Fitting a minibinder to a bacterial thioesterase domain

How can one small protein satisfy the backbone hydrogen-bonding groups of an exposed strand while also covering a helix that mixes greasy and charged side chains? That is the problem posed by this site on a thioesterase domain-containing protein from Pseudomonadota.

Target sequence: MQDSKEYGGHLKFSTEVLSPEEARGTMPVQPGVLNPFGTVHAGALVWFADVTATRLALQGADVSGGMSGFPLAINLQAQLMSNVTEGTLTARSRFVKKGRTLKIVRTEVRSAEGVLLIELTSSHISSR

Starting binder, 63 residues: MSITIKRDGDKTTLRIEDGDVYMEFTFDKKTDILTVDAKFDNQSDLGRMIASSKLIQQHIFLQ

Folding the sequences together gives this model.
């Protein structure tokens, strides 16, 4: 049915805010994030970038009134340009637009060698 | 399917699991680090996890 490498898996990554204008994510390439062909699952790359972008989009959000101030992603567009089989990936998110109600974030995921693997552009909207 | 929210000092963990698959977000207020830990059975599960994780991200920061 399938080869000895299963298409299921296990992923783990972390994200942090470096400044009001930048967030960073780190994802080790472990066997659990690899597809059967030995490269990183495209979905894992997208998820990693999305979570990193959301960390940045939360900067300056007023959530004291609950969910109404929380920026909601309304659009995600991804370009998958390359892949890797090992190493540690870094995501970096920066604002394209930092409005009060609309934030647009560009996130780039790169290999340790600096090769761009995925670019994600996301739109986040809040009622504030 | 089960949904669990746990608070331990500066850390809040939100975990959703269904059978052998799970999705877990842990936010540490002290370090400002959010960790995602997930297990999936196939590529379709991963896609569904991505779609549903947006609610998790929203919810964990309100805890």
């Amino acid at each position: 049915m399938q080869d000895s490498k299963e298409y299921g898996g296990h992923l783990k990554f972390s994200t942090e805010v470096l400044s009001p204008e930048e967030a960073r994510g780190t994802m080790p390439v472990q066997p659990g994030v690899l597809n059967p062909f030995g490269t990183v699952h495209a979905g894992a790359l997208v998820w990693f970038a999305d979570v990193t972008a959301t960390r940045l989009a939360l900067q300056g959000a007023d959530v004291s009134g609950g969910m109404s101030g929380f920026p909601l992603a309304i659009n995600l567009q991804a370009q998958l340009m390359s892949n890797v089989t090992e190493g540690t990936l870094t995501a970096r998110s920066r604002f394209v637009k930092k409005g009060r109600t609309l934030k647009i974030v560009r996130t780039e995921v790169r290999s340790a060698e600096g090769v761009l693997l995925i670019e994600l552009t996301s739109s986040h909207i809040s009622s504030r | 399917m089960s949904i669990t929210i746990k608070r331990d000092g500066d850390k809040t963990t939100l975990r959703i699991e269904d059978g052998d698959v799970y999705m877990e977000f842990t936010f540490d207020k002290k370090t400002d680090i959010l960790t995602v830990d997930a297990k999936f059975d196939n590529q379709s599960d991963l896609g569904r996890m991505i779609a549903s994780s947006k609610l998790i991200q929203q919810h964990i920061f309100l805890q």

All structures and binding effects here are predictions, not measurements, and may be mistaken.

The binder's fourth strand pairs with target residues G9 to T15, and its helix lies against the target helix bearing W47. Each mutant is made from, and compared with, the best design so far, called the working design. Swaps are always in the binder.

Mutant 1. What does D37→E do on the pairing strand, where the aspartate hydrogen-bonds to target H10 and rests against K12? Result: The swap is computed to be favorable and enters the working design. Glutamate keeps those contacts and also lies against target H10, probably thanks to its longer reach.

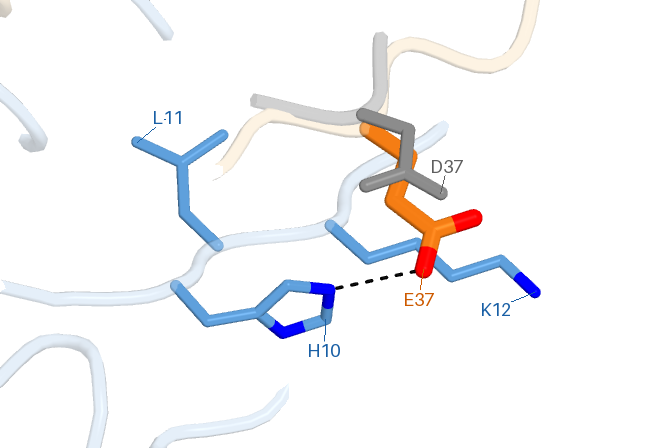
D37→E beside target H10, L11 and K12, with the old side chain gray, the new one orange and target residues blue. Here and below, any dashes link polar atoms that lie close in one sampled model; the text goes by what most predictions agree on, which may be fewer bonds.

Mutant 2. What follows from E37→I, which replaces that glutamate against target H10 and K12? Result: The change is computed to be neutral, and E37 stays. Isoleucine keeps only target K12, while binder K39 now meets H10. Side-chain bulk may matter more here than charge.

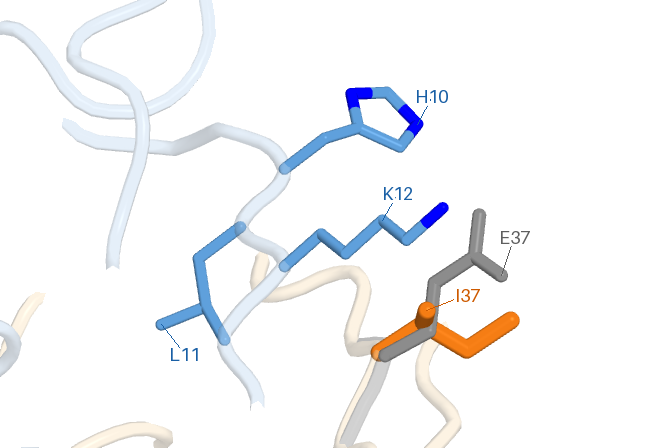
E37→I near target H10, L11 and K12.

Mutant 3. How does E37→M fare with F40→Y, at the strand's end, where the phenylalanine touches target G8 through L11 and H41? Result: The pair is computed to be unfavorable and is dropped. M37 loses target H10, and Y40 loses target H41. Since isoleucine is tolerated at 37, suspicion falls on the tyrosine hydroxyl, but neither swap is tested alone.

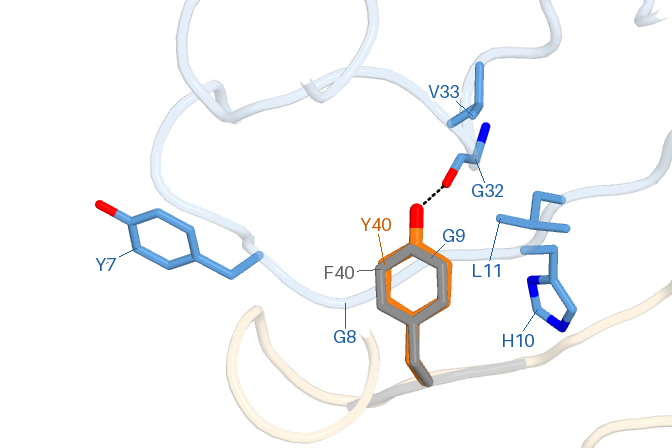
F40→Y among target Y7 through L11, G32 and V33.

Mutant 4. What happens with T35→I, where the strand's threonine leans on target K12? Result: This mutant is computed to be neutral, so T35 remains. Isoleucine touches the same lysine, suggesting that either branched side chain serves.

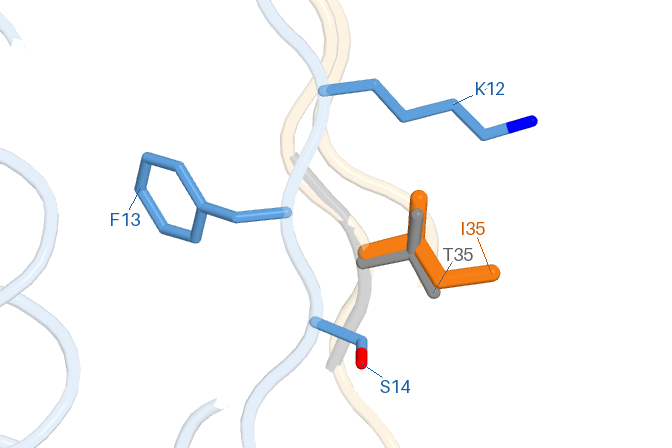
T35→I opposite target K12, F13 and S14.

Mutant 5. In the binder's helix, Q57 lies against target V51 and T54. What does Q57→S do? Result: It is computed to be unfavorable, and Q57 stays. Serine makes no lasting target contact, probably because it is too short to span the gap between the helices.

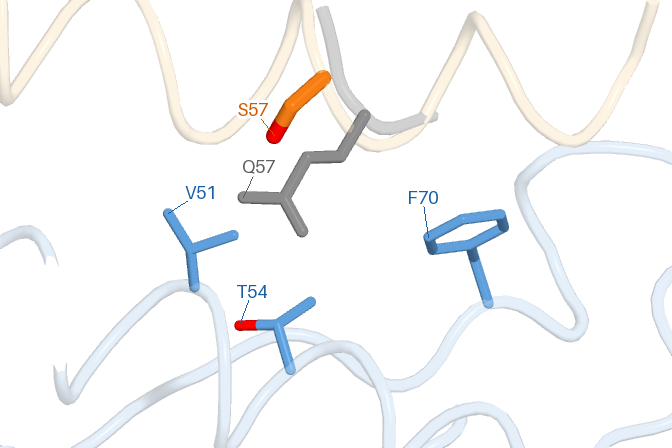
Q57→S near target V51, T54 and F70.

Mutant 6. A turn away, binder S53 touches target W47 and hydrogen-bonds to it. What about S53→E? Result: The swap is computed to be strongly unfavorable and is discarded. Glutamate finds no steady partner, binder M49 loses target W47, and binder L46 loses target G43. A larger, charged group likely unsettles the fit around the tryptophan.

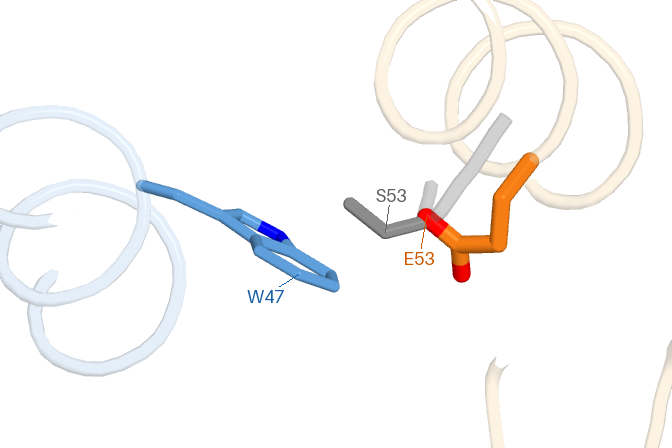
S53→E beside target W47.

Mutant 7. What comes of I50→M, where the helix's isoleucine sits against target G43 and W47? Result: Methionine is computed to be favorable and is carried forward. It touches target V46 and W47, although binder F25 and V36 lose contact with that ring. An unbranched, flexible chain may follow this surface better.

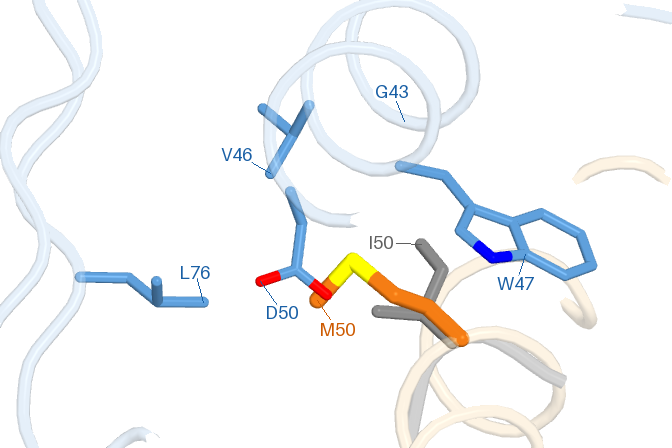
I50→M among target G43, V46, W47, D50 and L76.

Mutant 8. Binder L46, also in the helix, touches target H41, G43 and W47, while binder S53 bonds to that tryptophan. How do L46→M and S53→V fare together? Result: The combination is computed to be strongly unfavorable, and neither is kept. M46 adds target A44, but V53 has no steady contact and binder M49 again leaves the ring. The echo of mutant 6 points to the missing serine, without clearing M46.

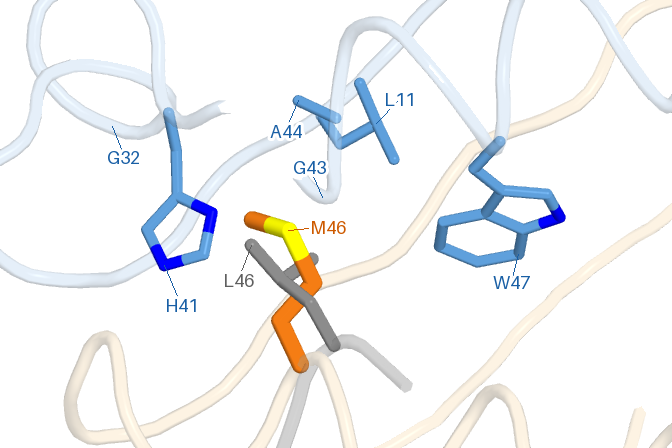
L46→M near target H41, G43, A44 and W47.

Mutant 9. Binder L34 pairs its backbone with target T15 and touches R55; binder F40 pairs with target G9 and covers G9 through L11. What do L34→S and F40→N do? Result: Together they are computed to be strongly unfavorable and are set aside. The binder can no longer be placed reliably, so new contacts cannot be read. Losing hydrophobic bulk at both ends of the strand may weaken the predicted binding or the fold itself.

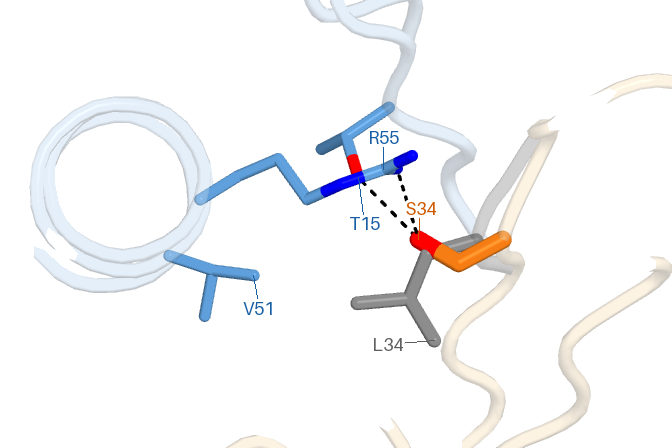
L34→S with target T15, V51 and R55.

Mutant 10. Midway along the strand, binder A38 pairs with target L11 and touches both it and W47. What is the effect of A38→I? Result: It is computed to be strongly unfavorable, so alanine stays. Isoleucine keeps those contacts, but binder F40 loses target H10 and L11. The added bulk plausibly pushes the strand out of place.

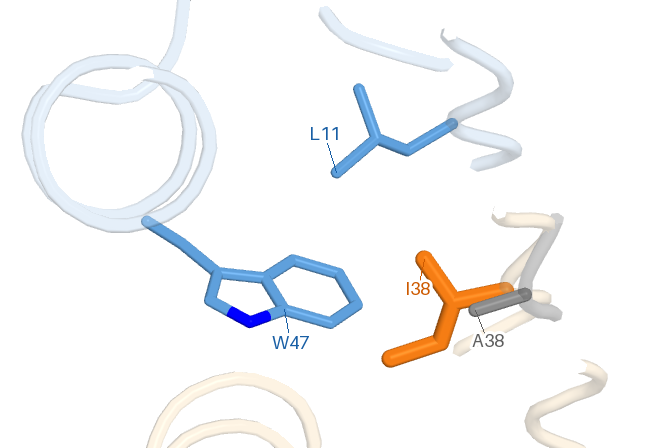
A38→I beside target L11 and W47.

Mutant 11. On the same strand, binder D32 forms a salt bridge with target R55 and bonds to the V17 backbone, while binder K39 only grazes target G9 and H10. What follows from D32→Y with K39→T? Result: This mutant is computed to be strongly unfavorable and is rejected. Y32 retains just its backbone bond to target R55, and T39 remains peripheral. The lost carboxylate is the likelier cause, though the swaps are not separated.

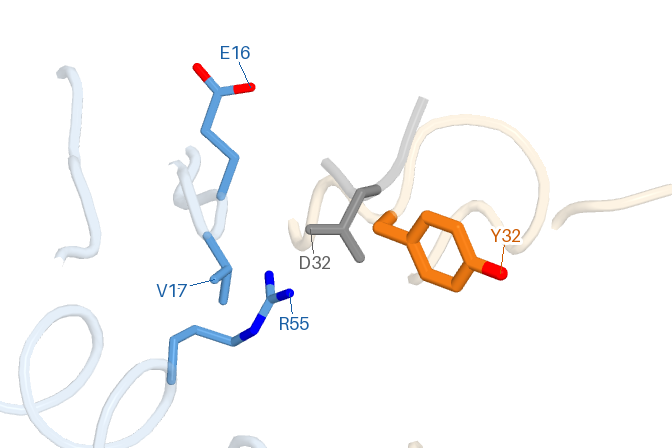
D32→Y near target E16, V17 and R55.

Mutant 12. Binder D41, in a loop, shares a backbone bond with target G8, and binder Q57 now touches target T54. How do D41→K and Q57→M fare? Result: The pair is computed to be favorable, and both join the working design. K41 keeps the backbone bond, M57 spans target V51, T54 and R55, and binder F25 and V36 regain target W47. Broader packing at 57 would fit with serine's poor showing, but the charge reversal at 41 may also contribute.

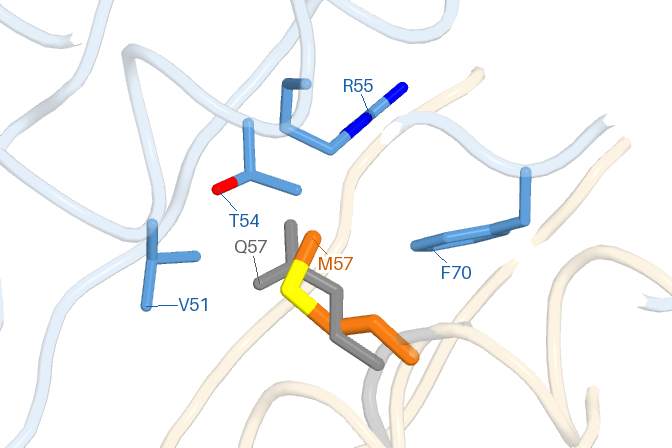
Q57→M near target V51, T54, R55 and F70.

Mutant 13. What does L62→N do at the helix's end, where leucine meets target V63, G66 and M67? Result: The effect is computed to be neutral, and L62 stays. Asparagine merely brushes target V63 and G66, so this rim probably contributes little.

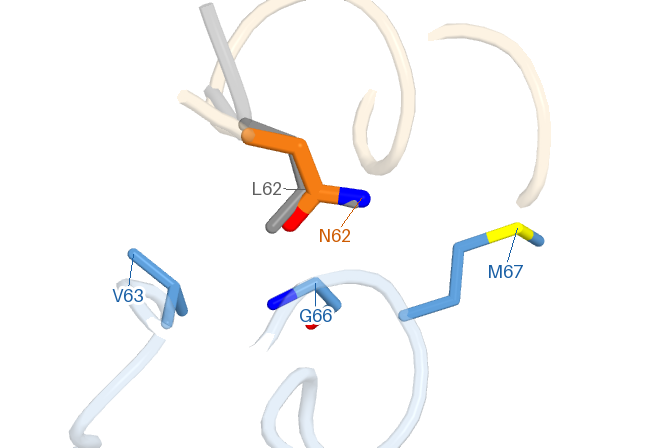
L62→N beside target V63, G66 and M67.

Mutant 14. In the helix, binder K54 forms a salt bridge with target D50 and a hydrogen bond with target T54. What about K54→R? Result: Arginine is computed to be neutral and is not adopted. It trades the hydrogen bond for contact with target I74 but preserves the salt bridge, which may be what counts.

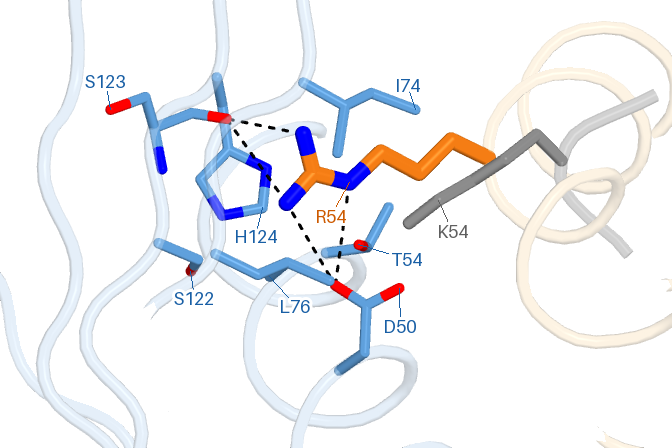
K54→R near target D50, T54, I74 and L76.

Mutant 15. What happens with Q58→K, where the helix's glutamine rests on target M67 and F70? Result: The working design is unchanged, as the swap is computed to be neutral. Lysine touches the same residues, presumably through a similar hydrocarbon stem.

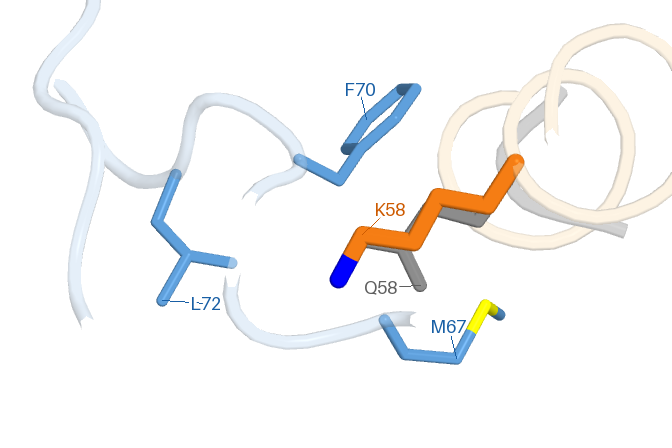
Q58→K beside target M67, F70 and L72.

Mutant 16. On the third strand, binder M23 touches target W47. How does M23→I fare? Result: It is computed to be neutral, leaving M23 in place. Isoleucine also reaches the ring, so the exact hydrophobic shape seems unimportant.

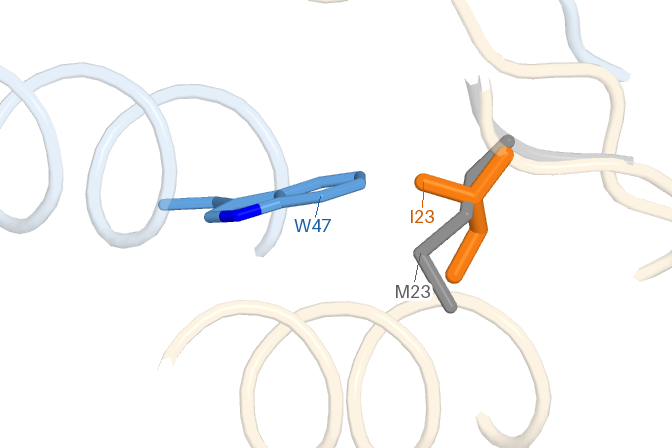
M23→I beside target W47.

Mutant 17. Nearby, binder F25 also meets target W47. What does F25→V do? Result: This swap is computed to be neutral, and F25 remains. Valine loses the contact, perhaps harmlessly because other binder residues still surround the ring.

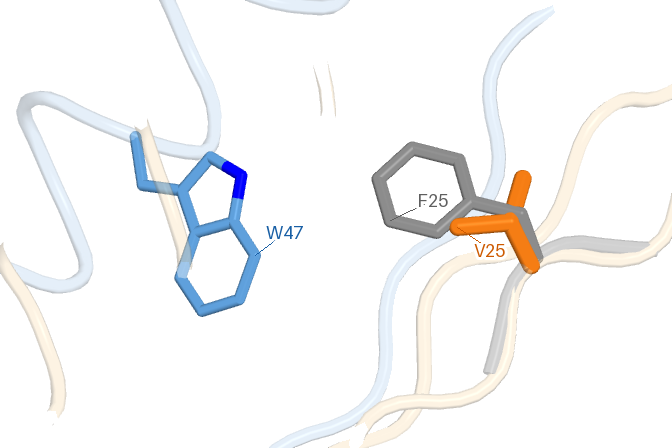
F25→V near target W47.

The best design overall is mutant 12, carrying D37→E, D41→K, I50→M and Q57→M. Relative to the start it is computed to be strongly favorable, and its interface is predicted with confidence.

Final sequence: MSITIKRDGDKTTLRIEDGDVYMEFTFDKKTDILTVEAKFKNQSDLGRMMASSKLIMQHIFLQ

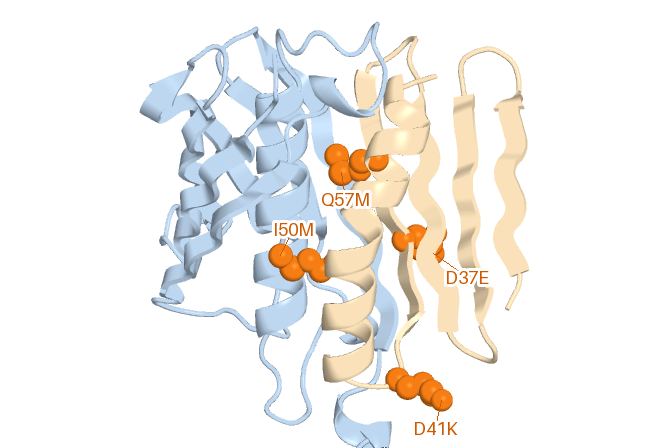
The final complex, with the target pale blue, the binder pale orange and the changed side chains as orange spheres.

What does this target want? The predictions favor a strand paired along target G9 to T15, with a small alanine at binder position 38 and glutamate or isoleucine at 37. They also appear to favor hydrophobic L34 and F40 in the binder, and an acidic D32 facing target R55, although that evidence comes from paired swaps.

On the binder's helix, they favor a small hydrogen-bonding serine at 53 beside target W47, a flexible methionine at 50, and a long side chain at 57, with methionine doing best in the company of K41. Either lysine or arginine at 54 meets target D50. Binder positions 23, 25, 35, 58 and 62 tolerate the swaps tried. The changes to avoid, by these predictions, are adding bulk at 38 or 53, shortening 57, and making both 34 and 40 small and polar.